How does a small helical protein hold on to a surface made mostly of loops? Our target, a ricin B lectin domain-containing protein from Rhizoctonia solani, offers a site rich in proline, valine and methionine, with exposed backbone and a few charges. A binder must cover nonpolar surface while making up for the water it strips from polar groups.

Target sequence: MSLKPGIYELQNVENQQWAGVGGVPAMDPPPPVNLKGVPDIMKANFRFVHQVGDYYHILIPGMDKSEIRSQDDTVKVIPFSSRQTWIVKSVEKDSYYIKDPESGGYWTLVESTDPWGTQIRLEPTTRSLSQVWKFSISLGPVVQISDA

Starting minibinder, 73 residues: NEDEDEDEDEDEKESKKKRRKFLKEFLEEVEKDLKYYEKKLKKEDDGEGKKKDLWAIEVLNYQKNKPKAALSQ

The binder lays two helices across the site. All structures and effects here are computed, with each verdict resting on a predicted interface score and none on an experiment. Each mutant is built on the best design so far and compared with it.

We begin with E29D + K40L. Binder E29 has no stable contact, while K40 forms a salt bridge with target D28. The mutant ranks worse. L40 still touches D28 but cannot pair with its charge, and binder E44 and D53 now lie near that acid. Uncompensated negative charge is a likely cost.

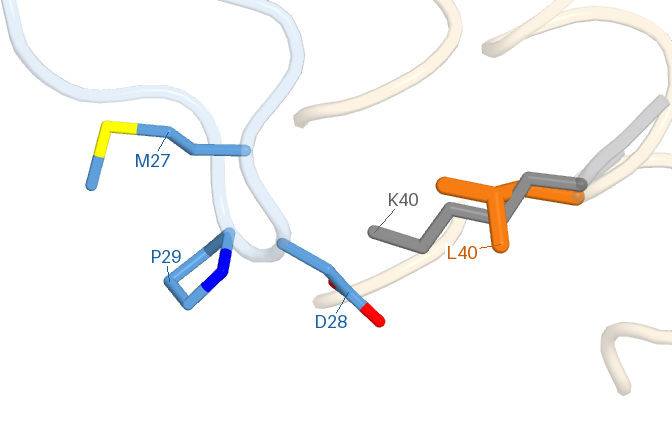
K40L beside target M27, D28 and P29, with the old side chain gray, the new one orange and target residues blue, as in all close-ups. Here and below, any dashes link polar atoms that lie close in one sampled model; the text follows the consensus of the predictions, so the two can differ.

In E25F + D33W + L60Y + Y62L, binder E25 starts out grazing target W116, and D33 the target's V24 to A26 stretch. L60 rests on target V24, and Y62 on target V21, I60 and M63. This mutant is far inferior by the score, and its placement is uncertain. Three new aromatics may crowd the interface, or the lost tyrosine may matter.

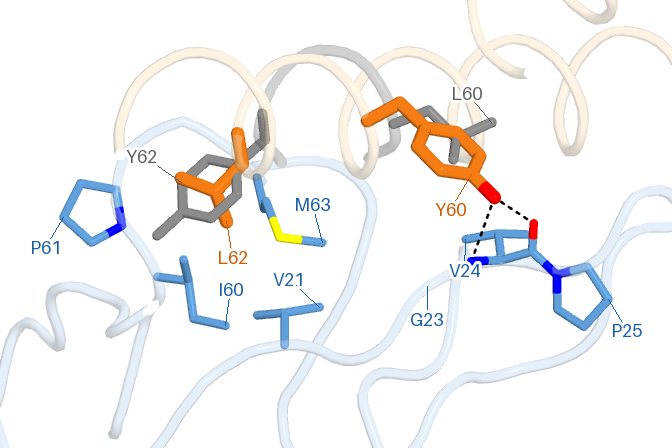
Y62L and L60Y near target V21, V24, I60 and M63.

Next comes K52R + L60G + K66E + A70I. Binder K52 touches target P30, L60 touches target V24, K66 hydrogen-bonds to the backbone of target K43, and A70 meets target I41. The rank is about the same. R52 adds target P79 and a hydrogen bond to the P30 backbone, I70 keeps I41, and G60 and E66 lose contact. Gains may offset losses.

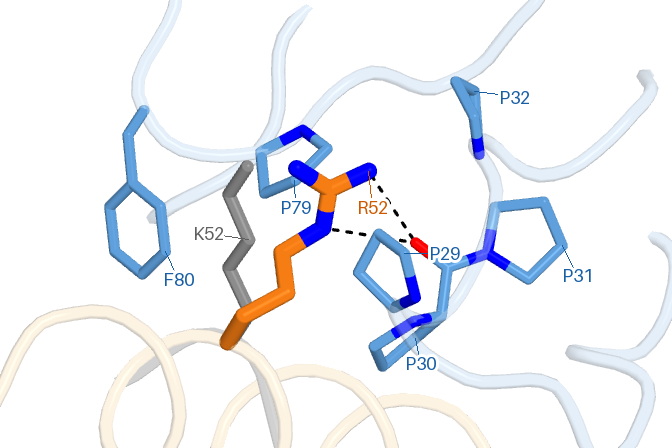
K52R near target P30, P79 and F80.

Consider Y37W + L60A. Binder Y37 lies against target V24, P25, A26 and P30 and hydrogen-bonds to the backbone of target P25 and M27, while L60 touches V24. Predicted affinity falls. W37 covers the same residues without the hydrogen bonds, and A60 loses V24. Since glycine at 60 is tolerated in the previous mutant, the missing tyrosine hydroxyl is the likelier cause.

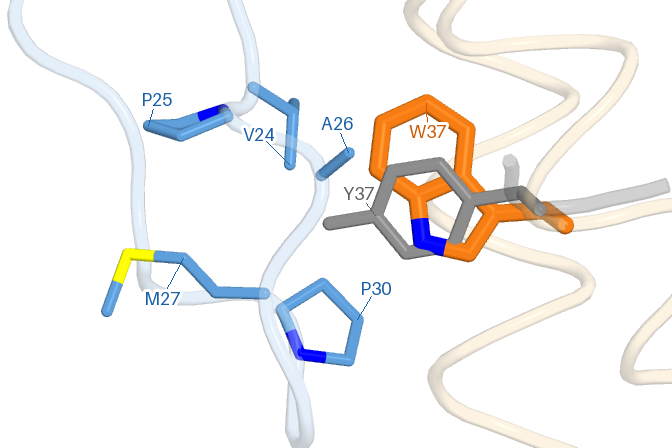
Y37W against target V24, P25, A26, M27 and P30.

Y36T + A56Y alters binder Y36, which covers target A26 and M27, and A56, which faces target P30. The pair is predicted to impair binding severely, and no reliable complex emerges. Threonine probably covers less of the loop, while tyrosine may not fit the space an alanine occupies.

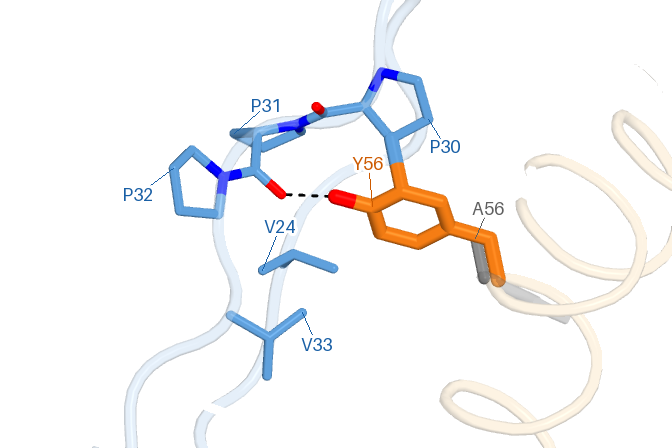
A56Y near target V24, P30 and V33.

Now take F22M + Q63L. Binder F22 contacts target P39, M42, P115 and W116, and Q63 hydrogen-bonds to the backbone of target V21 and G22. The mutant is superior by the score and becomes the best design so far. M22 keeps P115 and W116, and L63 trades the hydrogen bonds for nonpolar contact with V21 and M42. Binder D33 also settles against target P25 and bonds to the A26 backbone. Hydrogen bonds must repay the cost of shedding water, so leucine may suit this spot better, though neither substitution is tested alone.

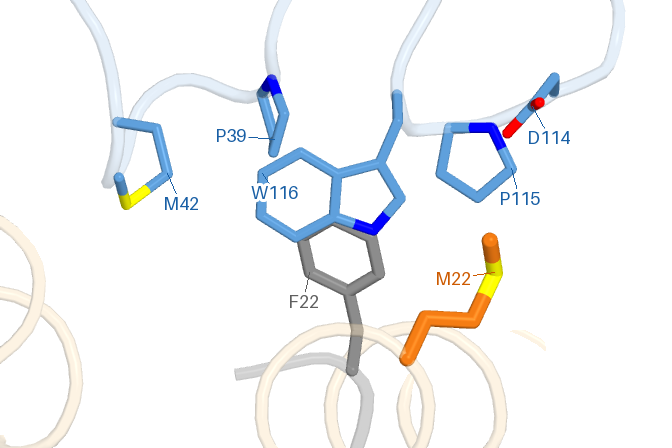
F22M near target P39, M42, P115 and W116.

With K51N + W55Y, we replace binder K51, which touches target F80, and W55, which spans target V33, P79 and F80 and hydrogen-bonds to target S66. The score hardly moves, so neither is kept. Both positions lose F80, but Y55 retains V33, P79 and the S66 bond, and adds target M63 and a bond to the target V77 backbone. Another aromatic with a polar group apparently serves here.

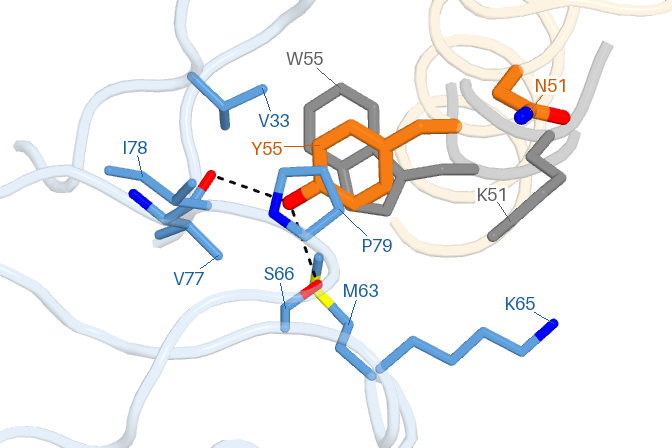
W55Y and K51N near target V33, M63, S66, V77 and P79.

M22F + Y62V restores phenylalanine where binder M22 meets target P115 and W116, and shortens Y62, which spans target V21, I60 and M63. It ranks worse. F22 touches only W116, and V62 only M63. Valine seems too short to cover this patch, although the reversion may contribute.

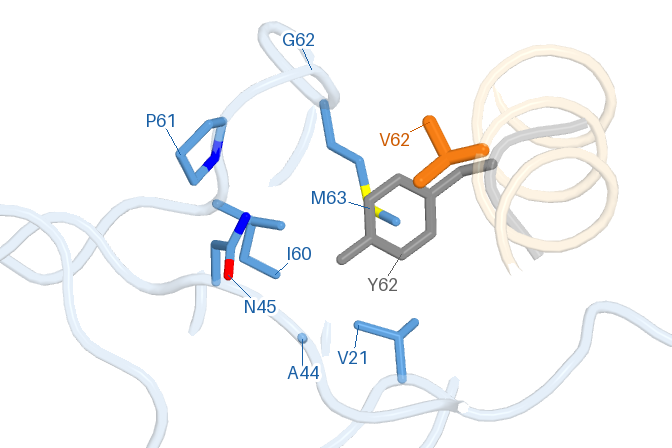
Y62V near target V21, I60 and M63.

In D33E + V59F, the old binder D33 touches target P25 and bonds to the A26 backbone, while V59 sits on target V24 and M63. Predicted affinity falls sharply. The binder shifts, with F59 reaching target M27, V33 and M63 and E33 only brushing V24. Binder Y36 loses target A26 and M27, and Y37 loses V24. The larger side chains plausibly push the helices out of position.

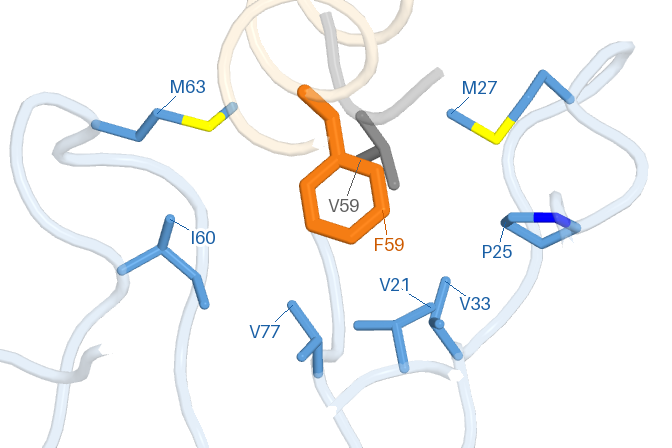
V59F among target M27, V33 and M63.

Y37M + K51W + W55R + L60F involves binder Y37 on the target's V24 to P30 loop, K51 on target F80, W55 on target V33, P79 and F80, and L60 on V24. The mutant ranks far worse and cannot be docked with confidence. Removing two aromatics that combine broad contact with hydrogen bonding could account for this, as could the added bulk at 51 and 60.

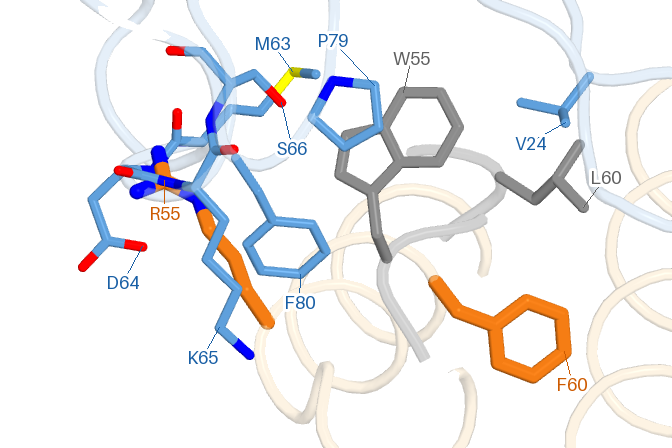
W55R and L60F, overlaid on the earlier pose, near target V24, S66, P79 and F80.

M22L + Y62R again replaces binder M22, next to target P115 and W116, and Y62, over target V21, I60 and M63. The result is far inferior by the score. The binder moves, neither new residue holds a contact, and binder L63 loses V21. Arginine is probably a poor match for the nonpolar patch, though leucine's branched shape may also matter.

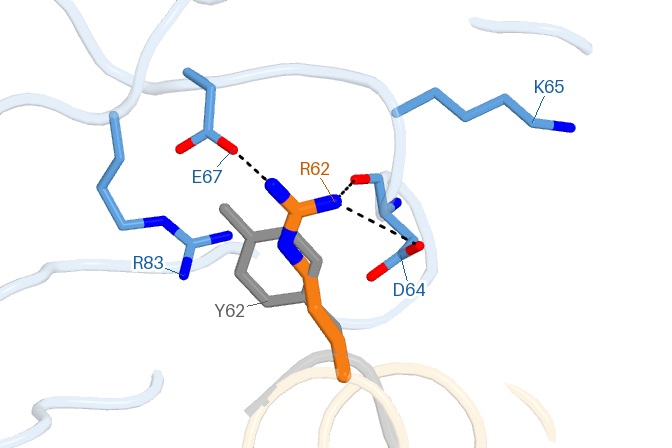
Y62R, with the old binder overlaid on the new pose, near target D64, K65, E67 and R83.

For K66N + A70K, recall that binder K66 bonds to the backbone of target K43. It also touches target M42, and A70 meets target I41. The pair is predicted to impair binding greatly, leaving the placement unresolved. An earlier mutant loses the K66 bond and holds its rank, so suspicion falls more on the charge placed beside I41.

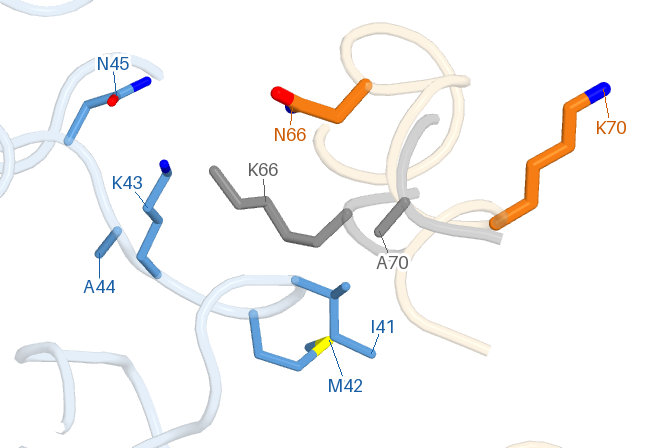
K66N and A70K, overlaid on the earlier pose, near target I41, M42 and K43.

We turn to D33N + Y36F + K52L + L54A. Binder D33 meets target P25 and A26, Y36 covers target A26 and M27, K52 touches target P30, and L54 has no lasting contact. Predicted affinity is essentially unchanged, and none is carried forward. N33 bonds to the target V24 backbone, L52 adds target P79 and F80, and F36 keeps the tyrosine's contacts. The hydroxyl at 36 thus looks dispensable.

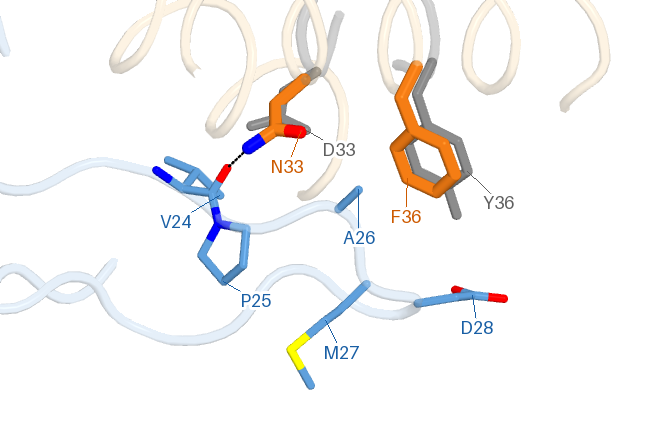
D33N and Y36F along target V24 to D28.

D33I + A56V puts branched nonpolar side chains where binder D33 meets target P25 and A26 and where A56 touches target V24 and P30. It ranks level with the best design so far and is set aside. I33 lies along V24, P25 and A26 without the hydrogen bond, and V56 keeps the alanine's partners. Nonpolar contact may stand in for that bond, and 56 seems to have room for modest growth.

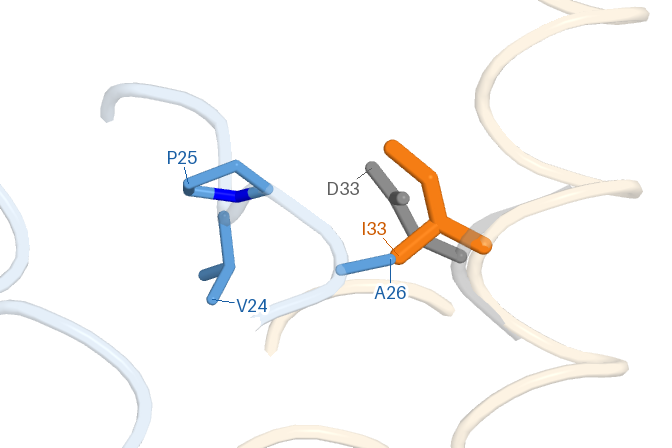
D33I beside target V24, P25 and A26.

In F26L + D33F, binder F26 initially lies against target M42 and W116, and D33 against target P25 and A26. Predicted affinity falls. L26 loses W116 and F33 touches only A26, while binder Y36 leaves target A26 and M27 and Y37 leaves target V24. A ring at 33 may displace its neighbors, and leucine at 26 may lack reach.

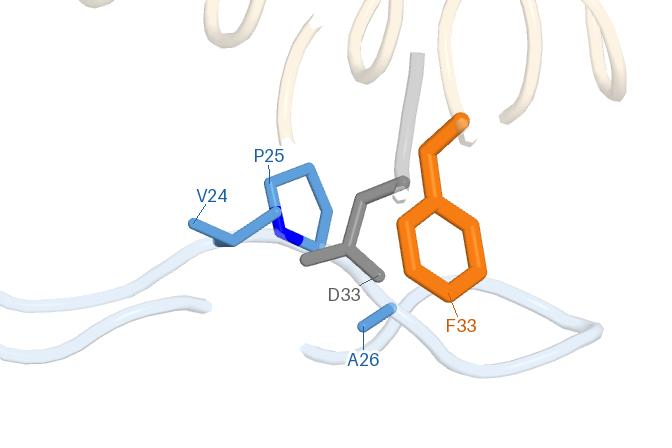
D33F beside target V24, P25 and A26.

Y37L + W55R + Y62F + A70D changes binder Y37 on the target's V24 to P30 loop, W55 by target P79 and F80, Y62 by target I60 and M63, and A70 by target I41. It ranks far worse, with no dependable binding geometry. Losing Y37 and W55 together is again a plausible cause, as is an acid beside I41. We learn little about Y62F itself.

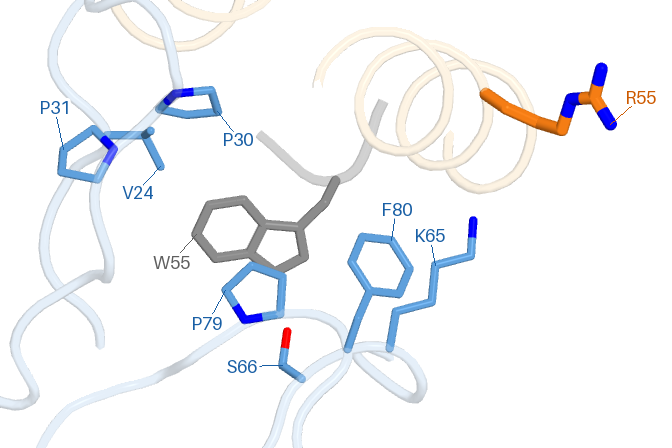
W55R, overlaid on the earlier pose, near target K65, S66, P79 and F80.

Next is D9S + R19D + K52L + E58D. Binder D9 and R19 make no stable contact at this stage, K52 touches target P30, and E58 only skims target K65. The combination is predicted to improve binding and becomes the best design so far. D58 forms a salt bridge with K65, D19 touches target P39 and I41, and L52 spans target P30, P79 and F80, while S9 stays out of contact. Binder M22 moves from target P115 and W116 to P39. L52 makes the same contacts in an earlier mutant with no net gain, so the salt bridge or the change at 19 may be needed too.

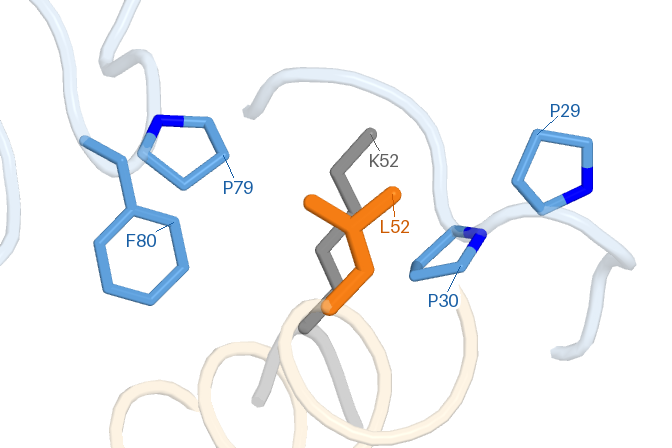
K52L near target P30, P79 and F80.

K18R + P67S changes two binder residues that currently have no consistent contact with the target. Predicted affinity rises, and both substitutions are kept. Neither new residue makes a steady contact, but binder M22 regains target W116 and A70 regains target I41. Removing a proline may relax the second helix, though the contacts do not establish a cause.

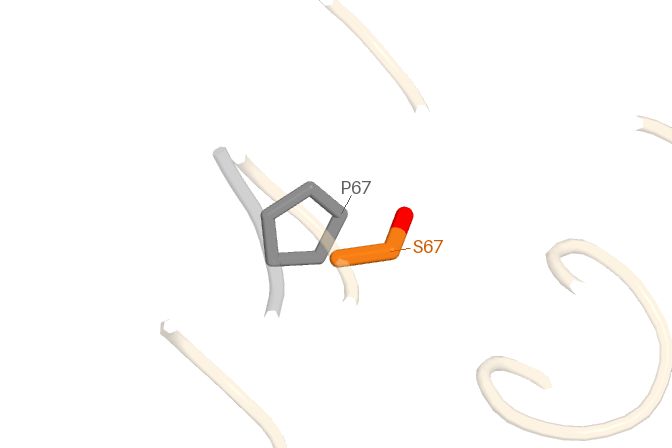
P67S, with no target residue close enough to be drawn.

This design is the best overall. It carries D9S + K18R + R19D + F22M + K52L + E58D + Q63L + P67S, ranks far better than the start and has a confidently predicted interface.

Final sequence: NEDEDEDESEDEKESKKRDRKMLKEFLEEVEKDLKYYEKKLKKEDDGEGKKLDLWAIDVLNYLKNKSKAALSQ

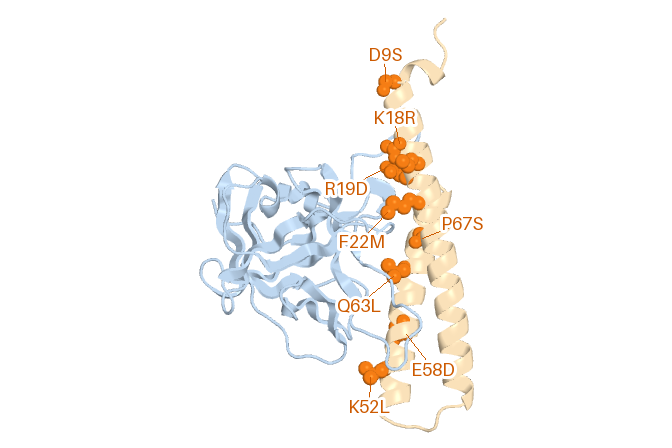
The final complex, with the target pale blue, the binder pale orange and side chains that differ from the start as orange spheres.

What does this target want? Because substitutions come in groups, the lessons for single positions are inferences. The predictions favor tyrosine at binder 37, covering the target's V24 to P30 loop and bonding to its backbone, with an aromatic ring beside it at 36. They favor tryptophan or tyrosine at 55, near target V33, S66 and P79, and retaining Y62 by target M63.

Around these, the predictions favor nonpolar cover: binder M22 and F26 against target M42 and W116, L63 against target V21, and L52 against target P30, P79 and F80. The favored charge pairs are binder K40 with target D28 and binder D58 with target K65, and serine is preferred to proline at 67, at least alongside R18.

Compact side chains look safest at binder 33, 56 and 59. The predictions argue against large rings at those positions or at 60, arginine at 55 or 62, and either charge at 70, where alanine or isoleucine can meet target I41.